User: The target is a phosphodiesterase from Aeromonadaceae, possibly one domain of it: MLSFAIISDIHGCFPALQKTLEHAQQFAPDYYLVLGDILNHGPRNPVPEGYAPPLVAEALNALREKIIAVRGNCESEVDQMLLQFPCLAPHNQLLVDSRRWFMTHGHLYDAESLPLVAGDVLLSGHSHVAGIEQDAKGICRINPGSITFPRNGAEPSYAIYQHGTLNIIGLQTDQVLASIQLSVAL

The starting nanobody, numbered sequentially along its chain: EVQLVESGGGLVQPGGSLRLSCAASGVFLTPLEVGWFRQAPGKGREFVATHREPPRGDRTNYADSVKGRFTISRDNAGNSVYLQMNSLRAEDTAVYYCLFRIRVLGPEPKEYDYWGQGTQVTVSS

Co-folded model of the target and the binder:
């Protein structure tokens, strides 16, 4: 079974990314799934403390062989010039432990507009609201939250998928905030 | 509709053993914490054991009165939790309840406690 670290809405905050990578590396993930809004703070957000897009790019480029990413609403050609992995794809689809995972940032697609079926996983960011839910079609929707700009009074968060279990983990408390068993480990 | 059903209770002699099971149905999210509580006649519900899933390993806690005699375990794949009870004493006589604590994230995060109906354990000489 493959393991993933799932990170979204970095918005150029190097201290947040550095902390996230230090925590995530303890799980020895096979791949890092990056759900967009990587370098730019975004005109609707403040500039985060420690904003340093070149340092964020450097840290992620060191992991470039393990990164699968999608385009957020803040990605442009300049971001692709700095990042040494594809970051402009509007989506990616993975086959993970007999399930289809659909990766998107969430600004271009929603589940109603996609040809997804019961049992599929939809990974998204964009809202900065961490969560795990099943919709009326039986699609499992997962948002790891923002490591930089969490909403609704939540702490910054990321997700780990390992041994068939997906956990959303708080960066401040280092606790599991929500969990789902997506596949049975043999 | 989350439903928890305990089983494995019964009558046992002092020093004997029982294994309680709690099976959950209707559970979409994995509970962050599972546990066992008990209620003796005329008393309040008291803590017995919990298992919490931290990001880097399991964490268990036991009431002092059961340490070394009781072991909690869980099977996330089957949404089940177990309580192995060894060296049973008359004071362990109670109705045993399992607990699943589930957190739902989103715009309004909420924690939900789900309880089973209970299973009777009677330790009688």
């Amino acid at each position: 079974m493959l393991s993933f670290a799932i990170i979204s809405d970095i918005h150029g905050c190097f201290p947040a990314l550095q902390k996230t990578l230090e925590h995530a590396q303890q799980f020895a993930p096979d791949y890092y799934l990056v759900l967009g809004d990587i370098l730019n703070h975004g005109p609707r957000n403040p500039v985060p403390e420690g904003y340093a897009p070149p340092l964020v790019a450097e840290a992620l480029n060191a992991l470039r062989e393990k990164i699968i990413a999608v385009r957020g609403n803040c990605e442009s050609e300049v971001d692709q010039m700095l990042l040494q992995f594809p970051c402009l794809a509007p989506h990616n689809q993975l086959l993970v432990d007999s399930r289809r995972w659909f990766m998107t940032h969430g600004h271009l697609y929603d589940a109603e507009s996609l040809p997804l079926v019961a049992g599929d996983v939809l990974l998204s960011g964009h809202s900065h609201v961490a969560g795990i839910e099943q919709d009326a079609k039986g699609i499992c929707r997962i948002n790891p939250g923002s490591i930089t700009f969490p909403r609704n009074g939540a702490e910054p968060s990321y997700a780990i998928y390992q041994h068939g279990t997906l956990n959303i983990i708080g960066l401040q408390t280092d606790q599991v905030l929500a969990s789902i068993q997506l596949s049975v480990a043999l | 509709e989350v439903q928890l059903v305990e089983s494995g209770g019964g009558l046992v002699q002092p020093g004997g053993s029982l294994r309680l099971s709690c099976a959950a149905s209707g559970v979409f999210l994995t509970p962050l914490e599972v546990g066992w509580f008990r209620q003796a006649p005329g008393k309040g519900r008291e803590f017995v054991a919990t298992h919490r899933e931290p990001p880097r390993g399991d964490r268990t806690n036991y009431a002092d009165s059961v340490k070394g005699r009781f072991t909690i375990s869980r099977d996330n794949a089957g949404n089940s939790v177990y309580l192995q009870m060894n060296s049973l004493r008359a004071e362990d006589t109670a109705v045993y309840y399992c607990l699943f604590r589930i957190r739902v994230l989103g715009p309004e995060p909420k924690e939900y406690d789900y309880w089973g109906q209970g299973t009777q354990v009677t330790v009688s000489s």

Model: All structures and binding effects described here are predictions, and none has been measured.

User: What happens with Pro55 to Val in CDR2 and Gly106 to Leu in CDR3?

Model: This mutant ranks far lower, so the starting design remains the parent sequence. In the parent, Pro55 rests against the target's Ile169, Gln175 and Val176, while Gly106 forms a backbone-to-backbone hydrogen bond with the target's Ala130. The mutant has no reliable predicted pose, and either swap could be responsible.

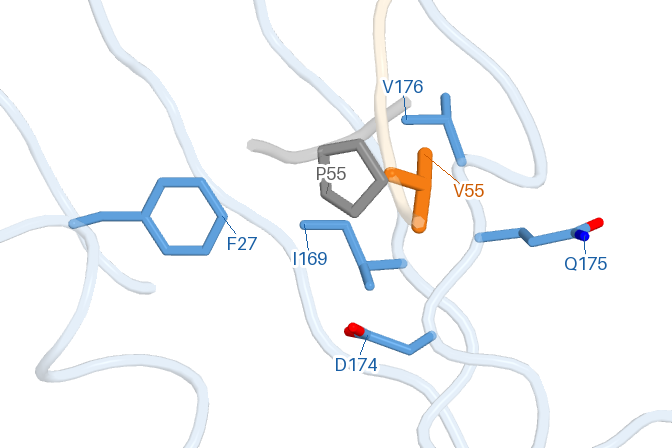
Pro55 to Val, laid onto the parent's pose near target Ile169, Gln175 and Val176, with the old side chain gray, the new one orange and target residues blue. Each close-up shows one of several predicted models, with close polar atoms joined by dashes; a bond that most other predictions lack is treated as absent in the text.

User: And Pro55 to Phe with Gly106 to Val?

Model: The pair is expected to hurt badly, and again no dependable pose emerges. Both side chains grow, so crowding is plausible, but their effects cannot be separated.

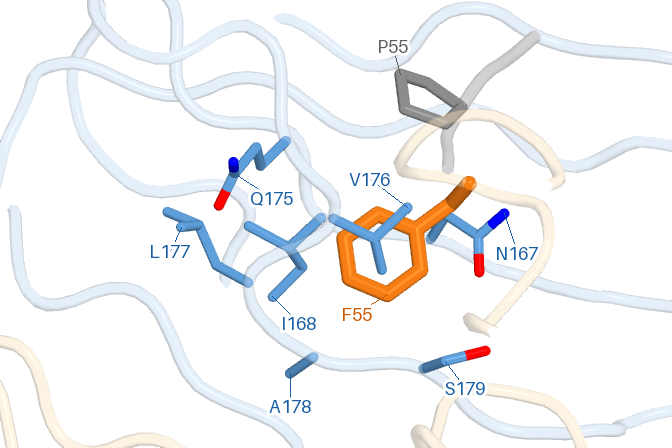
Pro55 to Phe, laid onto the parent's pose near target Gln175, Val176 and Leu177.

User: What about Pro54 to Gly, in CDR2?

Model: It ranks higher and becomes the parent sequence. Either residue only grazes the target's Val176. Elsewhere, the nanobody's Glu53 gains a hydrogen bond to target Asn167, and its framework Ala77 loses contact with target Val184. Glycine's flexibility may let the loop settle more comfortably.

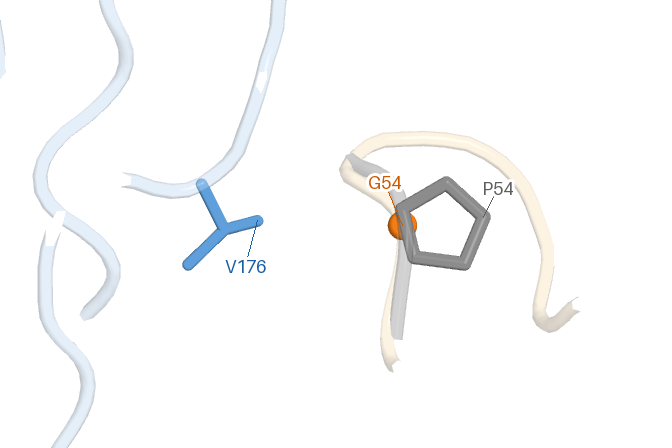
Pro54 to Gly beside target Val176.

User: How does Glu53 to Thr fare, together with Pro107 to Asn in CDR3?

Model: This is a better predicted binder, and both swaps are carried forward. Thr53 trades the hydrogen bond with target Asn167 for packing against target Val176. Pro107 only skimmed the target's Val129 and Asn152, whereas the amide-bearing Asn107 hydrogen-bonds to Asn152. Either change could supply the gain.

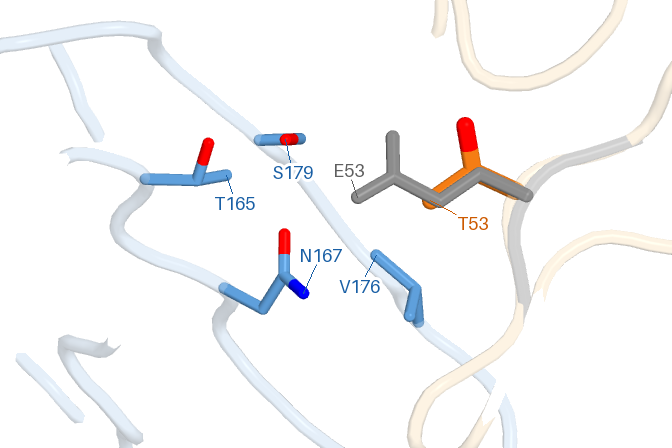
Glu53 to Thr near target Asn167 and Val176.

User: Thr30 to Ser in CDR1, with Leu105 to His in CDR3?

Model: The mutant ranks much lower than the parent sequence. Ser30 preserves threonine's contacts with target Ser179 and Gln181. Leu105, however, nestled among the target's Ala130, Gly131, Ile168, Leu177 and Ala178, and histidine retains only Leu177, packing against it and hydrogen-bonding to its backbone. A polar ring in this nonpolar pocket is the likelier cause, though it is not tested alone.

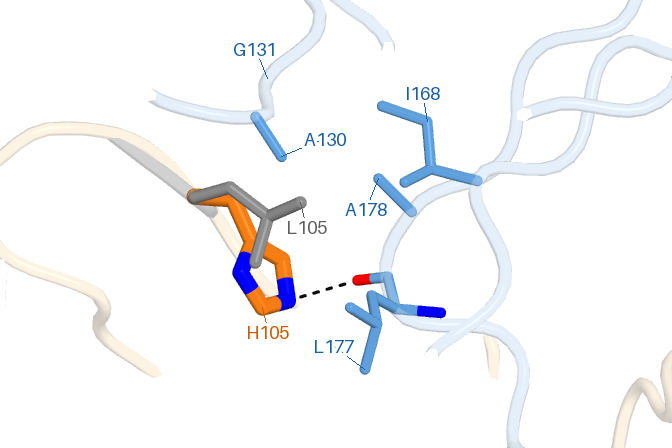
Leu105 to His among target Ala130, Gly131, Ile168, Leu177 and Ala178.

User: What does Leu32 to Pro do in CDR1?

Model: It is expected to hurt. Leucine lies across the target's Val176, Leu177 and Ala178, while the shorter proline hardly reaches Val176. The nanobody's Phe28 also loses target Ile132, and its Thr53 loses Val176. New contacts from its Pro55 to target Phe27 and Gln175 apparently do not compensate.

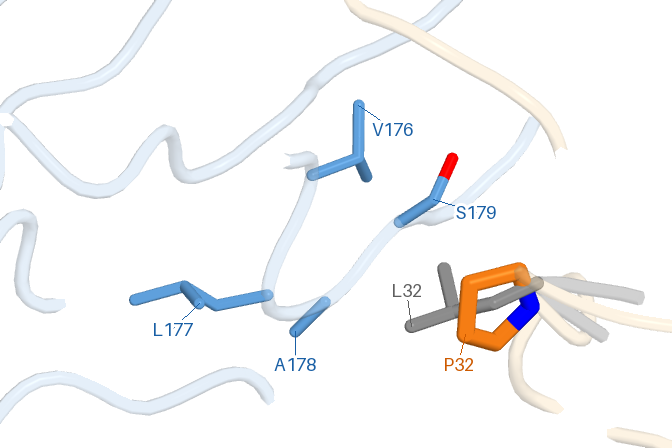
Leu32 to Pro beside target Val176, Leu177 and Ala178.

User: And Gly106 to Leu by itself?

Model: That makes a far poorer predicted binder. The backbone hydrogen bond to target Ala130 disappears, leucine merely brushes target Glu133, and the nanobody's Leu32 comes away from target Leu177. Having no side chain probably lets glycine approach closely enough for the bond. This swap could account for the first mutant's drop on its own.

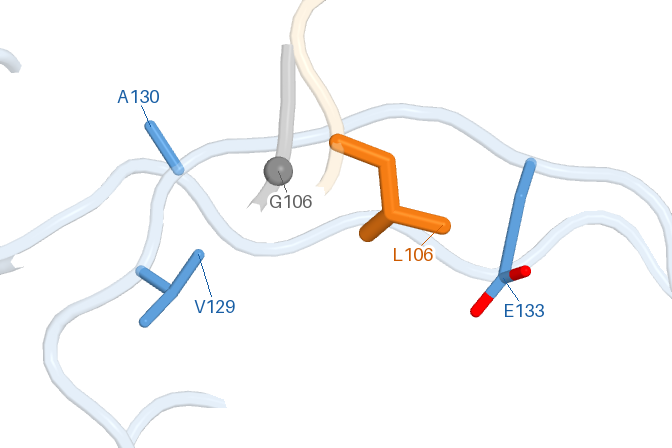
Gly106 to Leu near target Val129, Ala130 and Glu133.

User: What about Leu105 to Arg?

Model: It ranks far lower, with no trustworthy pose from which to read new contacts. The pocket around target Ile168 and Leu177 is presumably a poor home for a long, charged side chain.

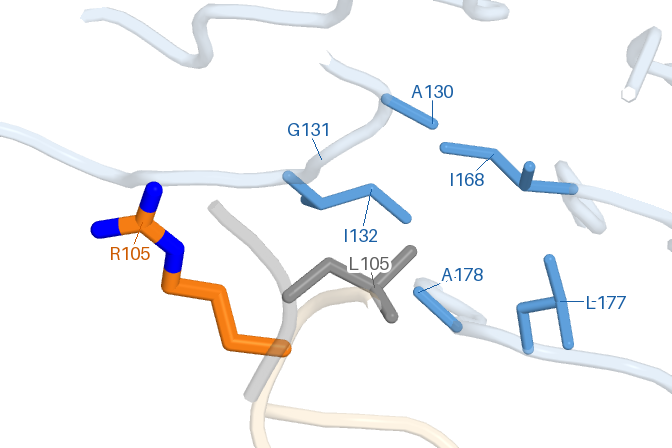
Leu105 to Arg near target Ala130, Ile168 and Leu177.

User: Asn107 to Gln?

Model: The ranking is about the same, and the parent sequence keeps Asn107. Glutamine still hydrogen-bonds to target Asn152 and adds a backbone hydrogen bond to it, without evident benefit. Either amide seems to suit this spot.

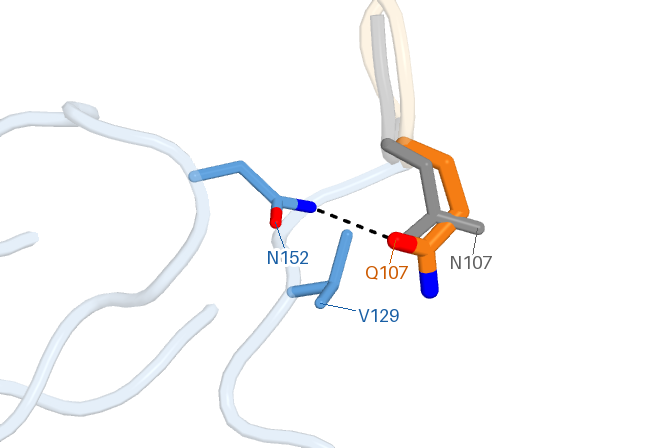
Asn107 to Gln near target Val129 and Asn152.

User: How about Leu105 to Met with Gly106 to Ile?

Model: Together they are expected to hurt greatly. Methionine keeps the target's Ala130, Leu177 and Ala178 but misses Gly131 and Ile168. Ile106 loses the bond to Ala130 and finds no lasting contact, and the nanobody's Leu32 again leaves Leu177. This resembles Gly106 to Leu, so methionine's own cost is uncertain.

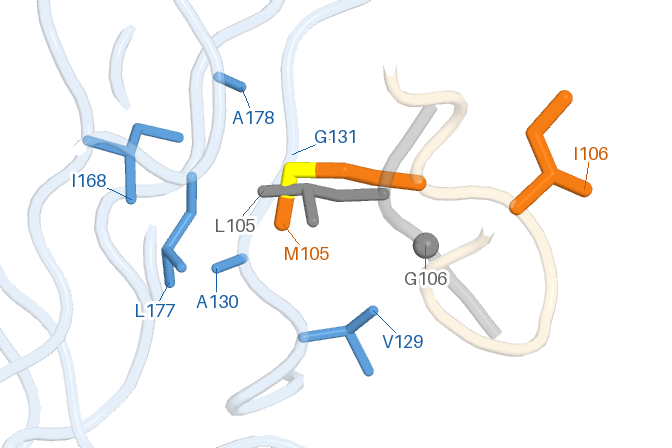
Leu105 to Met and Gly106 to Ile near target Ala130, Ile168 and Leu177.

User: What happens with Leu32 to Trp?

Model: It is a poorer predicted binder. Tryptophan makes no stable contact where leucine covered target Val176 through Ala178. The nanobody's Arg103 gains a hydrogen bond to Val176's backbone, but its Phe28 and Thr53 lose target Ile132 and Val176, respectively. Taken with the proline result, this suggests that leucine's size and shape matter.

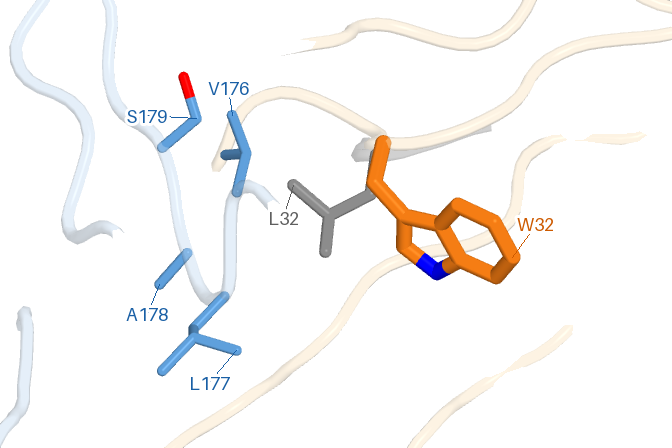
Leu32 to Trp beside target Val176, Leu177 and Ala178.

User: Phe28 to Asn in CDR1, with Gly106 to Ala?

Model: This mutant falls far down the ranking and has no convincing pose. In the parent sequence, Phe28 spreads over the target's Ile132, Glu133, Gln134, Cys140 and Ile180, a surface that a small amide would probably cover poorly. Alanine may also disturb the bond to target Ala130, so the cause is unresolved.

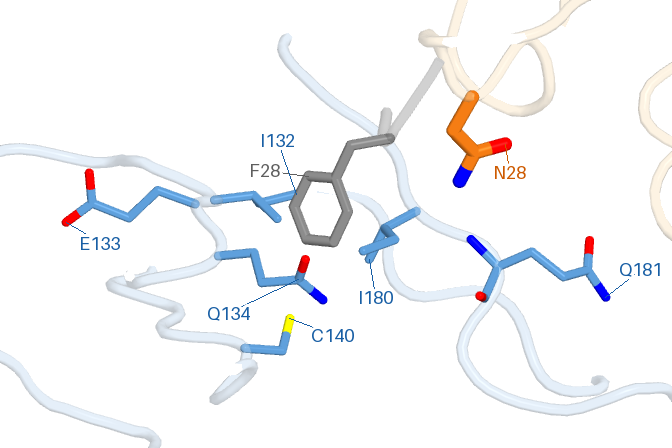
Phe28 to Asn, laid onto the parent's pose near target Ile132, Gln134 and Ile180.

User: And Pro55 to Asn with Gly106 to Asp?

Model: The combination ranks lower. Pro55 sits against the target's Ile169, Asp174 and Val176; asparagine keeps Ile169 and hydrogen-bonds to Asp174, but loses Val176. Asp106 gives up the bond to target Ala130 and brings its negative charge near target Glu133, which is likely repulsive. The contacts do not explain why this drop is milder than for the other Gly106 mutants.

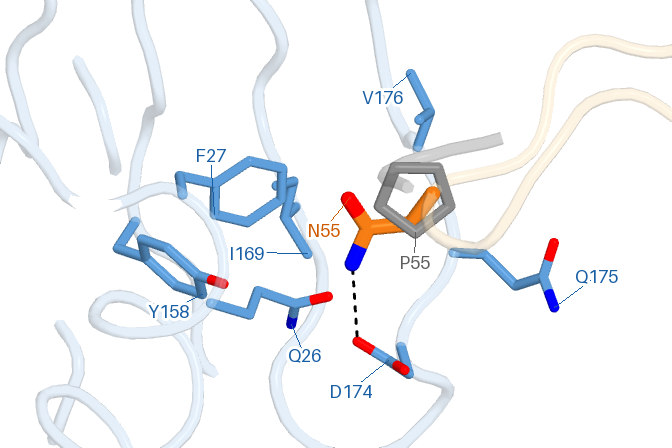
Pro55 to Asn near target Ile169, Asp174 and Val176.

User: What about Pro55 to Asn with Leu105 to Tyr?

Model: It is a much poorer predicted binder. Asn55 behaves as before, while Tyr105 holds only Leu177 of the target's pocket. The nanobody's Thr53 and Arg56 also lose packing against target Val176 and Phe27, respectively. The ring may be too bulky, though Asn55 could contribute.

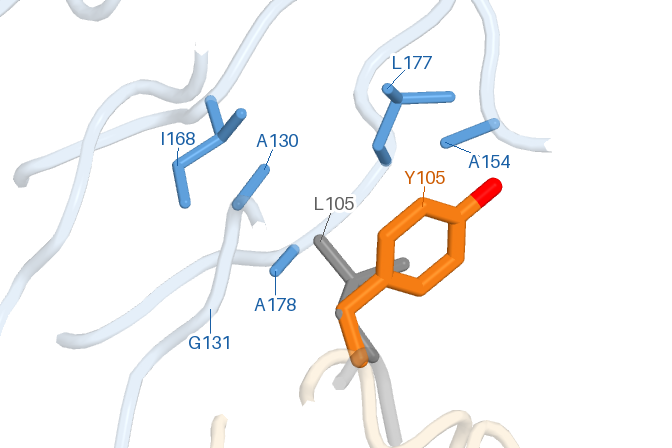
Leu105 to Tyr near target Ala130, Ile168 and Leu177.

User: Phe28 to Asp?

Model: This swap is expected to hurt severely, and no pose is predicted with confidence. It removes the ring from the target's Ile132 and Ile180 and would place a negative charge near its Glu133. As with asparagine, a small polar side chain seems a poor substitute.

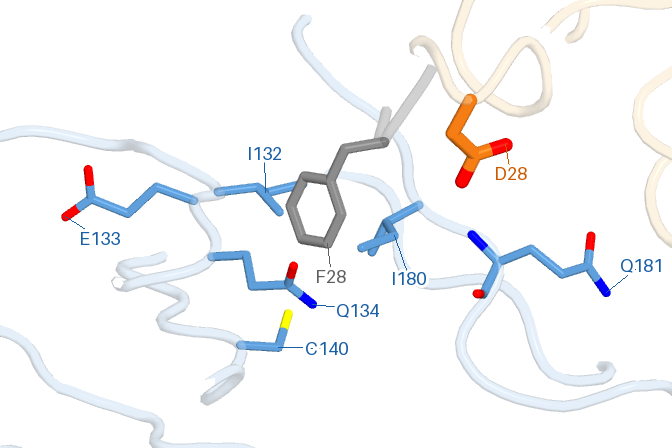
Phe28 to Asp, laid onto the parent's pose near target Ile132, Glu133 and Ile180.

User: What does Leu105 to Ala do?

Model: It ranks far lower. Alanine makes only glancing contact with the target's pocket and no longer reaches Ile168. The nanobody's Leu32 loses target Leu177 and Ala178, and its Thr53 loses target Val176. Being nonpolar is apparently not enough: the side chain must also fill the space, which may steady nearby contacts.

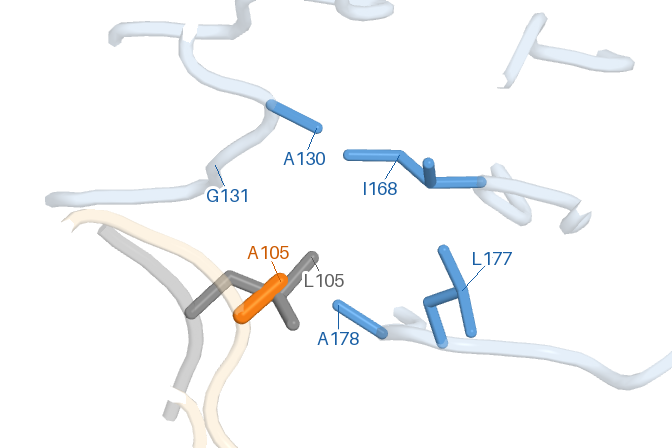
Leu105 to Ala among target Ala130, Gly131, Ile168, Leu177 and Ala178.

User: And Thr30 to Arg with Thr53 to Leu?

Model: The pair is expected to help, and both swaps join the parent sequence. Arg30 keeps the backbone pairing and packing with target Ser179 and adds another hydrogen bond to it. It loses the hydrogen bond to target Gln181's backbone, but its long side chain lies along the target's Thr165, Ile180 and Gln181. Leu53 meets target Val176 as threonine did, with a more hydrophobic side chain. Neither swap can take the credit alone.

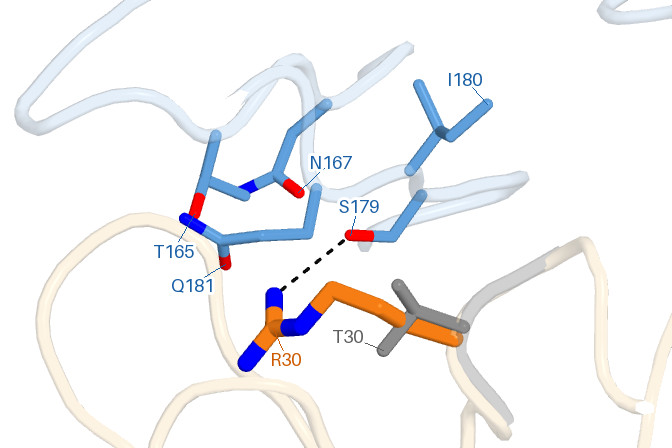
Thr30 to Arg near target Thr165, Ser179, Ile180 and Gln181.

User: Which design is best overall, and what does this target want?

Model: That last mutant is best, a far better predicted binder than the start, with a confidently modelled interface. It carries Thr30 to Arg, Glu53 to Leu (by way of Thr), Pro54 to Gly and Pro107 to Asn: EVQLVESGGGLVQPGGSLRLSCAASGVFLRPLEVGWFRQAPGKGREFVATHRLGPRGDRTNYADSVKGRFTISRDNAGNSVYLQMNSLRAEDTAVYYCLFRIRVLGNEPKEYDYWGQGTQVTVSS

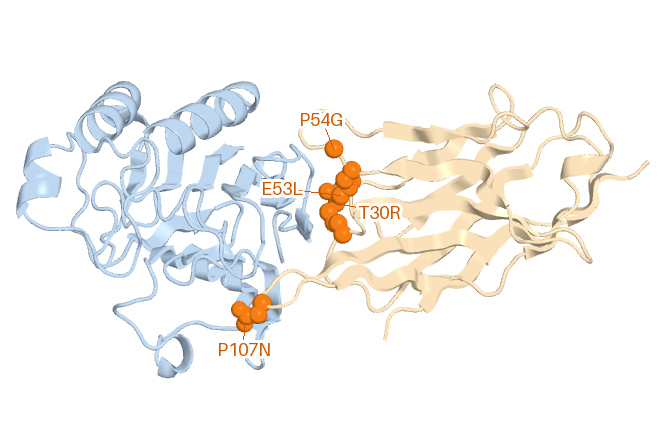
The final complex, with the target pale blue, the nanobody pale orange and side chains that differ from the start as orange spheres.

The predictions favor well-fitted nonpolar side chains at the core: Leu105 in the pocket by target Ile168 and Leu177, Leu32 across target Val176 through Ala178, and aromatic Phe28 against target Gln134 and Ile180. They favor glycine at 106, pairing its backbone with target Ala130.

Around that core, they favor flexible Gly54 and, less certainly, long Arg30 along target Ser179, nonpolar Leu53 against target Val176, and an amide at 107 facing target Asn152. Pro55 is replaced only alongside other swaps, so its importance is unsettled. Leu29, on target Ile132, and Arg56, which forms a salt bridge with target Asp174, are never varied.

The predictions argue against adding a side chain at 106, putting small, charged or ring-shaped residues at 105, placing small polar residues at 28, and using proline or tryptophan at 32.